Questions and Answers on a Helical Binder for a DUF6455 Domain

How can a small helical protein cover a surface that is partly greasy and partly charged? That is the problem posed here by the target, a DUF6455 domain-containing protein from a Hyphomicrobiaceae bacterium. The binder is a minibinder of 87 residues. The structures are computed, and so is every verdict on whether a change strengthens, weakens or preserves binding; nothing here is measured.

Target sequence: MTRPMVDRPMVDHVAQRERRLIDLITRLGVNISRFTRADHGTMFAKASWNCICCTHPDVCLDWITRRTAGEPAVPPRFCPNCELLRDFVGFPMN

Starting design: DKIEELREISSRFREIRKNAEENPSEAFYELYELINENSDLLNYFLNIVISGDESSEESKFAQSLLSEIFSFYFLIRIEFGDFFDSQ

Co-folded model of the target and the binder:
């Protein structure tokens, strides 16, 4: 029998995964205000849903805590938002 | 019956979404309460979605519904982004 991935109240799980997303994009140097407003908010909503369903929360935390200043802004491959985030770290038109 | 309870949540969610254009702050409170009041049920179905179990039409229904609910929750939260953090 597989242990349940979500073992806490739903609103707490959602808040945790939202915090994890914000921490990750902050480490990547993504402008949070631009990200949350992209595509009328649907980009953030999709990214948040991907994090809610993500099965790699411990790998994500480890990546966030081990990241140092000056490292390249490359979205990590384990992240379900890797491809989505590439558009936000690749110097979009101003 | 868990799936019937989920269908009732679906009906309530559609009602909340329909009214959100007129009163988004009220819709936000109603949606938060819907999620919070049904936390155990939503956890049950979310764990099925995360596991990738495709064994039933009920699993497919849960995946679609939960995706819709939380996508809308995040969209409306953007307008009220600090609301939960300031409680």
């Amino acid at each position: 029998m597989t242990r349940p991935m979500v073992d806490r109240p739903m609103v707490d799980h959602v808040a945790q995964r939202e915090r994890r997303l914000i921490d990750l994009i902050t480490r990547l140097g993504v402008n949070i205000s631009r990200f949350t407003r992209a595509d009328h908010g649907t980009m953030f909503a999709k990214a948040s849903w991907n994090c809610i369903c993500c099965t790699h929360p411990d790998v994500c935390l480890d990546w966030i805590t081990r990241r140092t200043a000056g490292e390249p802004a490359v979205p990590p491959r384990f992240c379900p938002n890797c491809e989505l985030l590439r558009d936000f770290v690749g110097f979009p038109m101003n | 019956d868990k799936i019937e309870e989920l269908r009732e949540i679906s009906s309530r969610f559609r009602e909340i979404r329909k009214n959100a254009e007129e009163n988004p702050s009220e819709a936000f409170y109603e949606l938060y309460e819907l999620i919070n009041e049904n936390s155990d049920l939503l956890n049950y179905f979310l764990n099925i979605v995360i596991s990738g179990d495709e064994s039933s039409e009920e699993s497919k229904f849960a995946q679609s519904l939960l995706s819709e609910i939380f996508s809308f929750y995040f969209l409306i939260r953007i307008e009220f982004g600090d609301f939960f953090d300031s409680q």

Much of the site is hydrophobic: the target's M10, V14, F44, W49 and I52 offer surface that a binder can cover. Around that surface lie charged residues, such as the target's E18 and K46, and a loop near the start of the chain (M5 to P9) whose backbone can form hydrogen bonds. A binder has to bury the greasy part without neglecting the polar part.

The starting design meets the site with two helices. From helix 2, the binder's L42 and L46 cover M10, while S39, N43 and N47 hydrogen-bond to target backbone. From helix 3, F70 and F74 reach into the hydrophobic surface, L66 and S67 lie against W49, and R77 pairs with E18. Each step below is tried on the parent, the best design so far. Try to answer each question before reading on.

Step 1. The parent is the starting design. What's the verdict on S to A at position 67, on helix 3?
Prediction: Neutral. Binding is expected to be unchanged, so the parent stays as it is. In the parent, S67 rests against the target's W49 and forms no hydrogen bond to the target. A67 keeps that same contact. The lost hydroxyl probably had no important partner here.

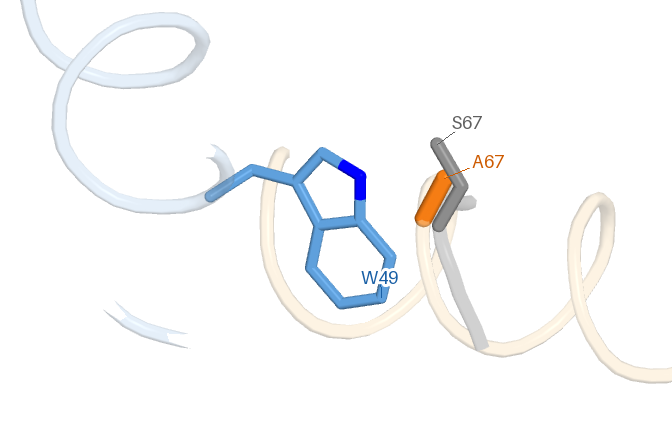
Close-up of S to A at position 67, with the old side chain in gray, the new one in orange and the target's W49 in blue. The close-ups each come from a single predicted structure, whose polar contacts are dashed; only those that persist from model to model count as bonds in the text.

Step 2. So if I introduce I to L at position 78, near the end of helix 3, does binding go down?
Prediction: No, it goes up, and L78 joins the parent. I78 touches the target's G41 and F44; L78 keeps both and adds T36. Leucine is the same size as isoleucine but differently branched, and that shape probably suits this patch better. Elsewhere, N43 gains a hydrogen bond to the backbone of V6 but loses its packing against M10.

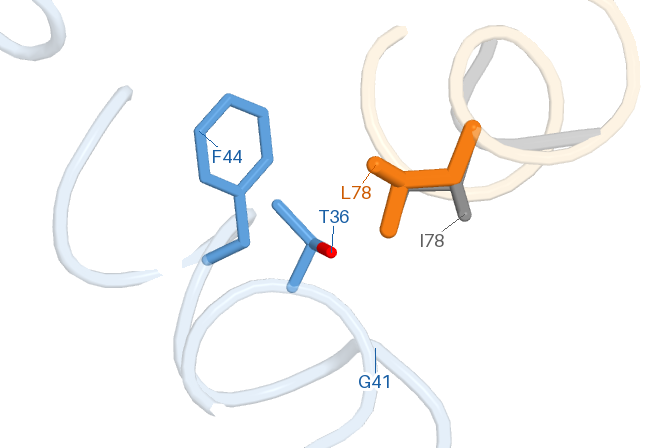
Close-up of I to L at position 78, with the target's T36, G41 and F44.

Step 3. Would a variant with both S to E at position 67 and F to V at position 74, two helix 3 positions, be a stronger or a weaker candidate for binding the target?
Prediction: Stronger, it seems, and both changes are carried forward. E67 still lies against W49. V74 gives up F74's contacts with V14 and I52 but keeps E18, F44, A45 and S48. One possible reason is charge, since E67 brings a negative group to a region containing the target's K46. The changes came together, so neither can be given the credit.

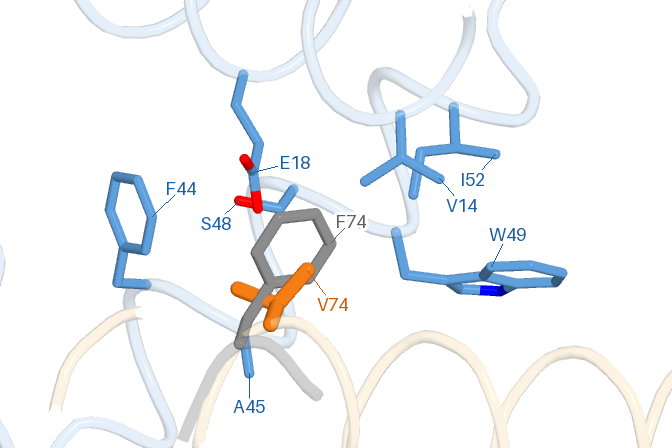
Close-up of F to V at position 74, with the target's V14, E18, F44, A45, S48, W49 and I52.

Step 4. Please excuse the basic question, but what does F to I at position 84, in the loop after helix 3, do to affinity for the target?
Prediction: Leaves it alone, so the parent keeps F84. That phenylalanine touches the target's I22, I32 and T36, whereas I84 makes no steady contact. Losing those contacts costs nothing noticeable in the model, which suggests that they contribute little at this edge of the interface.

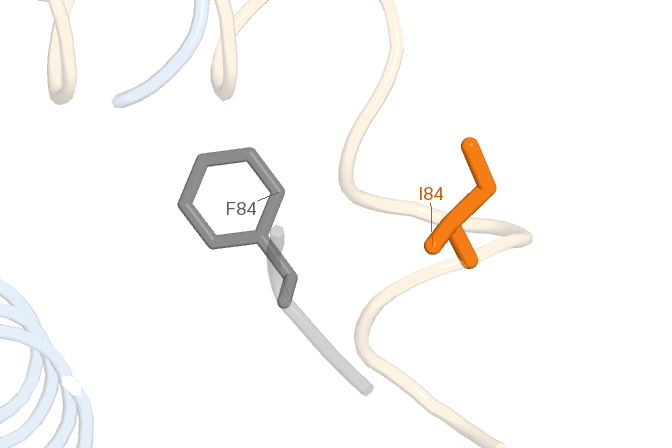
Close-up of F to I at position 84, with the old binder laid onto the new pose; no target residue is close enough to be drawn.

Step 5. Is binding lost with S to F at position 39, on helix 2, together with S to W at position 86, in the end loop?
Prediction: Yes, binding declines, and by a large margin; neither change is kept. S39 hydrogen-bonds to the backbone of the target's M10. F39 packs against D7, P9 and M10 instead, while W86 gains I22, T36 and F44. Hydrogen bonds from N43 to the backbone of R8 and from N47 to that of M5 also disappear. A likely factor is that phenylalanine's ring cannot replace serine's polar group, though the pair leaves the blame unsettled.

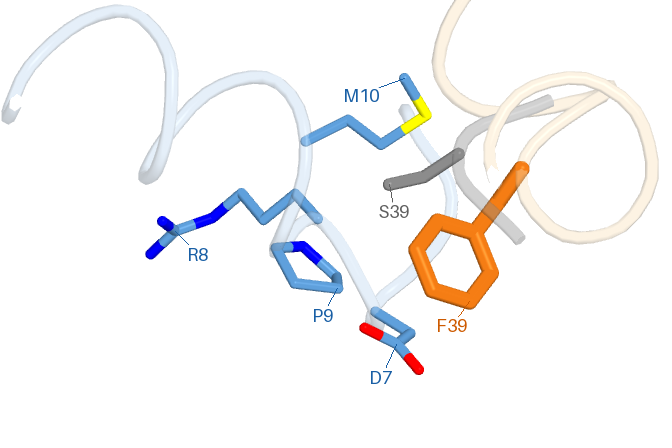
Close-up of S to F at position 39, with the target's D7, R8, P9 and M10.

Step 6. What's the verdict on L to I at position 46, on helix 2, combined with F to W at position 70, on helix 3?
Prediction: Unfavourable. Binding is predicted to be much weaker, and the parent stands. L46 covers the target's M10, W49 and I52; I46 loses M10. W70 keeps F70's contacts with M10, V14 and W49 and adds I52. Even so, S39 and N43 lose hydrogen bonds to target backbone. Tryptophan's extra bulk may disturb a crowded spot, but the two changes cannot be separated.

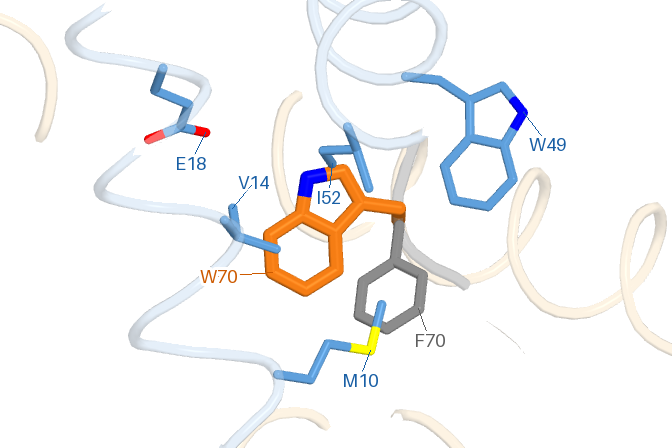
Close-up of F to W at position 70, with the target's M10, V14, E18, W49 and I52.

Step 7. So if I introduce L to V at position 66, on helix 3, does binding go down?
Prediction: No, it holds steady, and the parent keeps L66. Both side chains pack against the target's W49. Valine is smaller but still hydrophobic, which is probably enough for this contact. N43 loses its hydrogen bond to the backbone of R8 in this model, without a visible penalty.

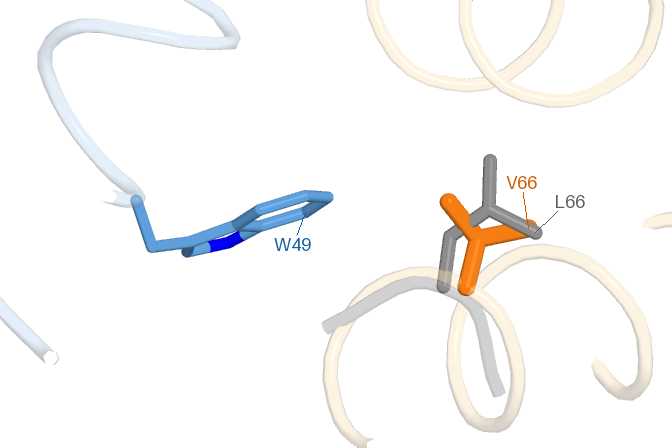
Close-up of L to V at position 66, with the target's W49.

Step 8. Would a variant with S to R at position 71, on helix 3, be a stronger or a weaker candidate for binding the target?
Prediction: Stronger, it seems, and R71 joins the parent. S71 hardly reaches the target's A45 and W49. R71 packs against both and against K46, even though arginine and lysine are both positive. The likely reason is reach: the long side chain covers surface that serine leaves open, and this appears to outweigh the repulsion.

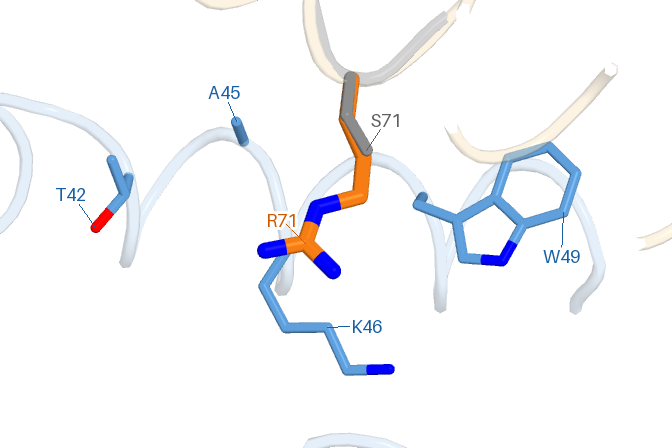
Close-up of S to R at position 71, with the target's T42, A45, K46 and W49.

Step 9. Please excuse another basic question: what do L to F at position 46 and I to M at position 50, both on helix 2, do together to affinity for the target?
Prediction: They reduce it, and the parent is unchanged. F46 keeps M10 and I52 and picks up H13 and V14, but loses W49. M50 keeps C53 and adds I52. Meanwhile S39 loses its hydrogen bond to M10, and Y32 and I35 come away from V11. Phenylalanine's bulkier ring may be displacing its neighbours, but this step alone cannot say which change does the harm.

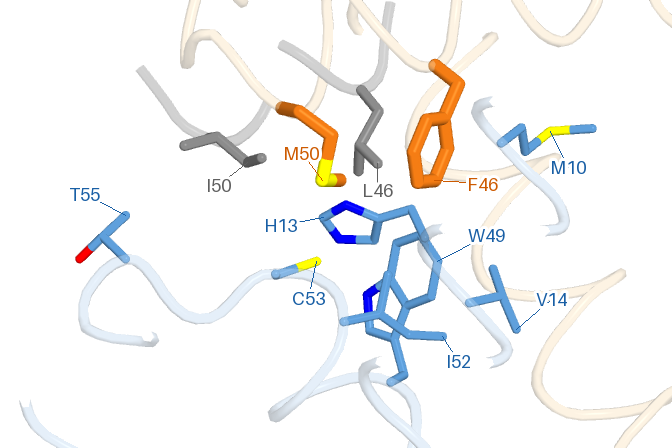
Close-up of L to F at position 46 and I to M at position 50, with the target's M10, H13, V14, W49, I52, C53 and T55.

Step 10. Is binding lost with I to M at position 50 alone?
Prediction: No, it's preserved, though the parent keeps I50. Both residues pack against the target's C53, and M50 also touches T55. One hydrophobic side chain seems to serve as well as the other. This also helps with step 9: since M50 looks harmless alone, suspicion there shifts towards F46, or towards the combination.

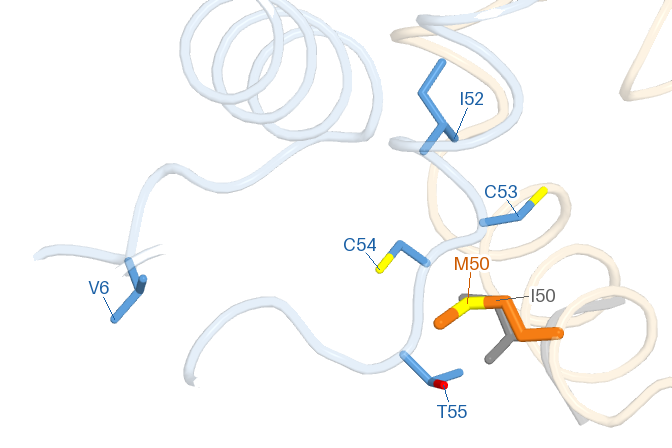
Close-up of I to M at position 50, with the target's V6, I52, C53, C54 and T55.

Step 11. What's the verdict on E to R at position 79, at the end of helix 3?
Prediction: Neutral. Binding is expected to be unchanged, and E79 stays. E79 scarcely meets the target's H40, while R79 packs against it and hydrogen-bonds to its backbone. The added contacts look helpful, yet no gain follows, and the model does not show why.

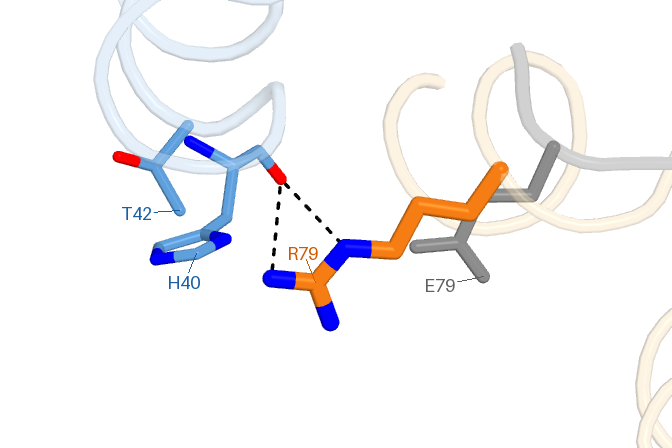
Close-up of E to R at position 79, with the target's H40 and T42.

Step 12. So if I introduce N to D at position 47, on helix 2, does binding go down?
Prediction: No, it holds steady, and the parent keeps N47. N47 packs against the target's M5 and hydrogen-bonds to the backbone of V6. D47 only grazes both residues, and the hydrogen bond is gone. A penalty might be expected from that loss, so the contacts do not explain the result.

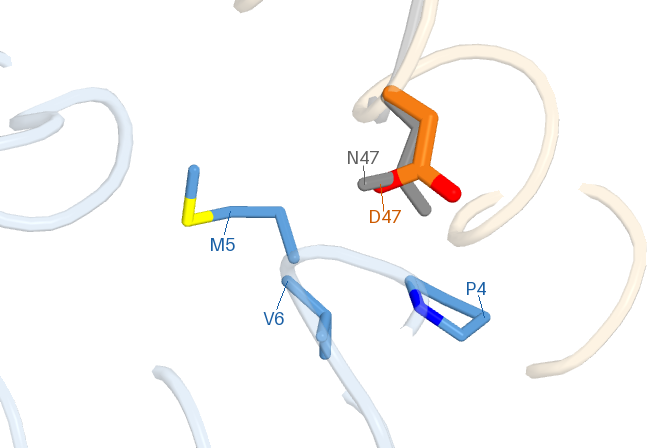
Close-up of N to D at position 47, with the target's P4, M5 and V6.

Step 13. Would a variant with L to D at position 66, on helix 3, be a stronger or a weaker candidate for binding the target?
Prediction: Weaker, it seems, and by a wide margin, so L66 remains. L66 packs against the target's W49. With D66 the model does not settle on a reliable arrangement, so there are no new contacts to compare. The probable reason is polarity: a negative charge is a poor substitute for a hydrophobic side chain against tryptophan. Valine, in step 7, keeps the greasy character and appears to do no harm.

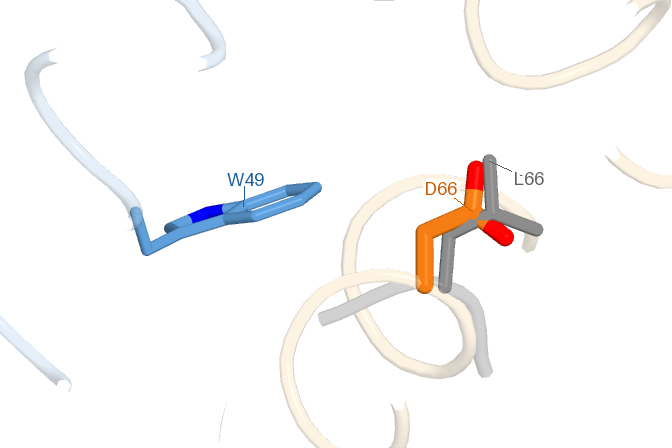
Close-up of L to D at position 66, with the target's W49.

Step 14. At the risk of another basic question, what does F to Y at position 72, on helix 3, do to affinity for the target?
Prediction: Leaves it alone, and F72 stays in the parent. Neither F72 nor Y72 makes a steady contact with the target. The change adds only a hydroxyl to a ring that is away from the interface, so a neutral result is unsurprising.

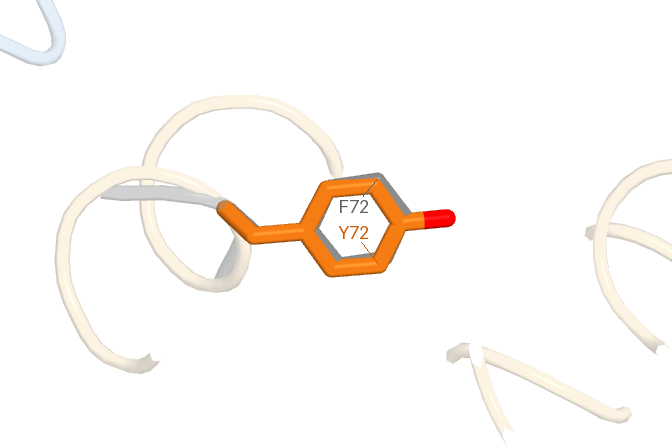
Close-up of F to Y at position 72; no target residue is close enough to be drawn.

Step 15. Is binding lost with L to A at position 42, on helix 2?
Prediction: Yes, binding declines, and L42 is retained. Both side chains touch the target's M10, but alanine is much smaller and probably buries less of it. N43 also loses its packing against M10. New contacts from I35, I50 and L75 do not make up the difference.

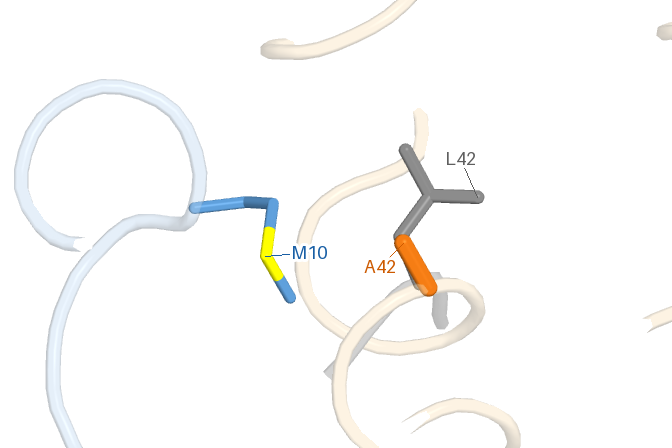
Close-up of L to A at position 42, with the target's M10.

Step 16. What's the verdict on R to G at position 71 combined with L to V at position 78, both on helix 3?
Prediction: Unfavourable. Binding is predicted to be weaker, so R71 and L78 stay. G71 has no side chain to cover K46 and W49 and only skims A45. V78 keeps F44 but loses T36 and G41. Both changes remove bulk from the interface, which probably matters, but their shares cannot be divided.

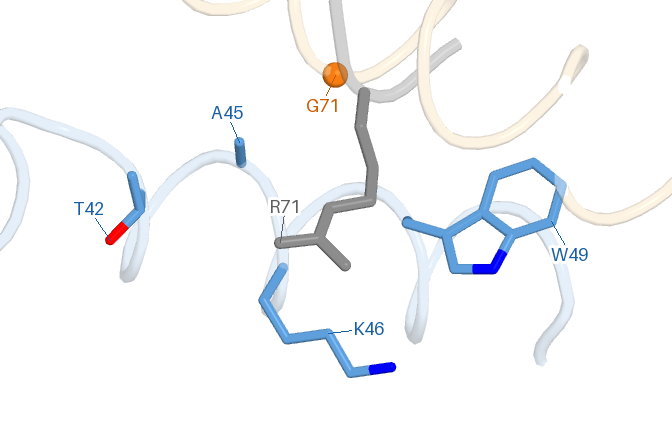
Close-up of R to G at position 71, with the target's T42, A45, K46 and W49.

Step 17. So if I introduce L to F at position 46 along with L to V at position 78, does binding go down?
Prediction: Yes, it drops sharply, and the parent is kept. F46 holds M10 and I52 and gains H13, but loses W49. V78 is left with only marginal contact with T36 and F44. S39's hydrogen bond to M10 disappears, as it does in step 9. The larger ring again seems a poor fit, though V78 may share the blame.

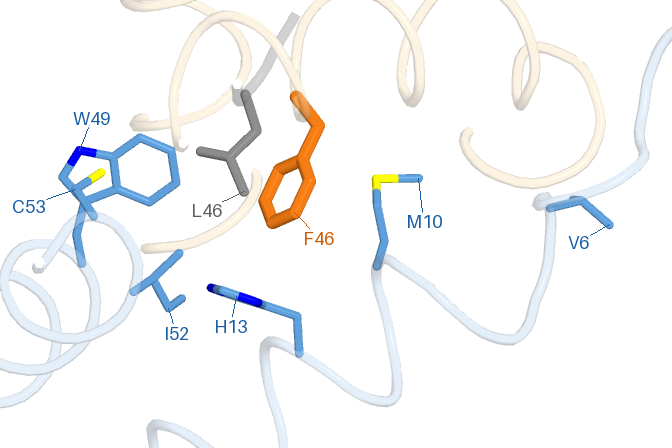
Close-up of L to F at position 46, with the target's V6, M10, H13, W49, I52 and C53.

Step 18. Would a variant with L to F at position 46 and R to G at position 71 be a stronger or a weaker candidate for binding the target?
Prediction: Weaker, it seems, and by a wide margin; neither change is adopted. F46 trades W49 for H13 and V14, and G71 gives up K46 and W49. The binder also shifts on the target, so contacts are harder to compare one by one. Ring size at 46 and lost reach at 71 are both plausible causes.

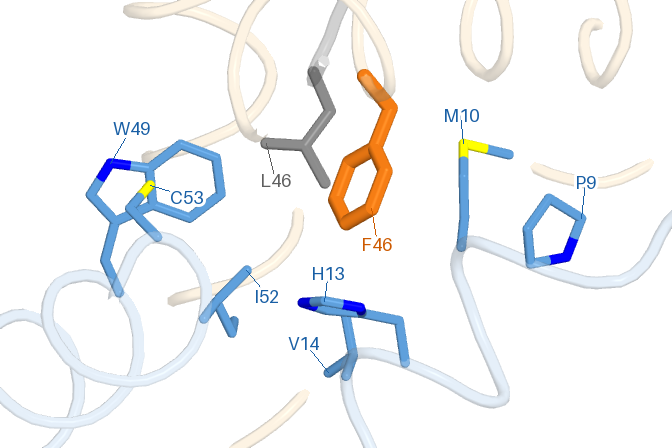
Close-up of L to F at position 46, with the target's P9, M10, H13, V14, W49, I52 and C53.

The best design is therefore the parent from step 8. It carries E67, R71, V74 and L78, and is predicted to bind far more strongly than the starting design. In its model, E67 forms a salt bridge with the target's K46.

Final design: DKIEELREISSRFREIRKNAEENPSEAFYELYELINENSDLLNYFLNIVISGDESSEESKFAQSLLEEIFRFYVLIRLEFGDFFDSQ

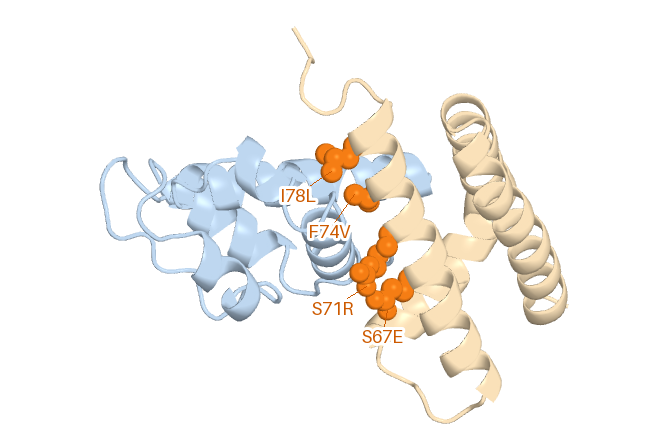
The whole final complex, with the target in pale blue, the binder in pale orange and the side chains that differ from the start as orange spheres.

What does this target want from a binder? The predictions favor a hydrophobic core with selected polar contacts around it. On helix 2, position 42 needs a side chain larger than alanine to cover M10. Leucine is the best choice seen at 46: every variant with phenylalanine or isoleucine there is predicted to be weaker, although each carried a second change. Position 50 accepts either isoleucine or methionine.

On helix 3, position 66 should stay hydrophobic against W49; leucine and valine both serve, and aspartate should be avoided. Leucine is favored over isoleucine at 78. Arginine is favored over serine at 71, where reach seems to matter more than the nearby positive charge of K46. Glutamate at 67 and valine at 74 are favored as a pair, with their separate effects unknown. Phenylalanine at 70 is the safer choice, though tryptophan was tried only together with a change at 46, so its own effect is open.

Among the polar positions, keeping serine at 39 looks prudent, because its hydrogen bond to M10 is missing from several of the variants predicted to be weaker. The hydrogen bond from N47 seems less critical, since aspartate there is tolerated. More contacts do not guarantee a better prediction, as R79 shows, so each change is best judged by how well it suits its surroundings.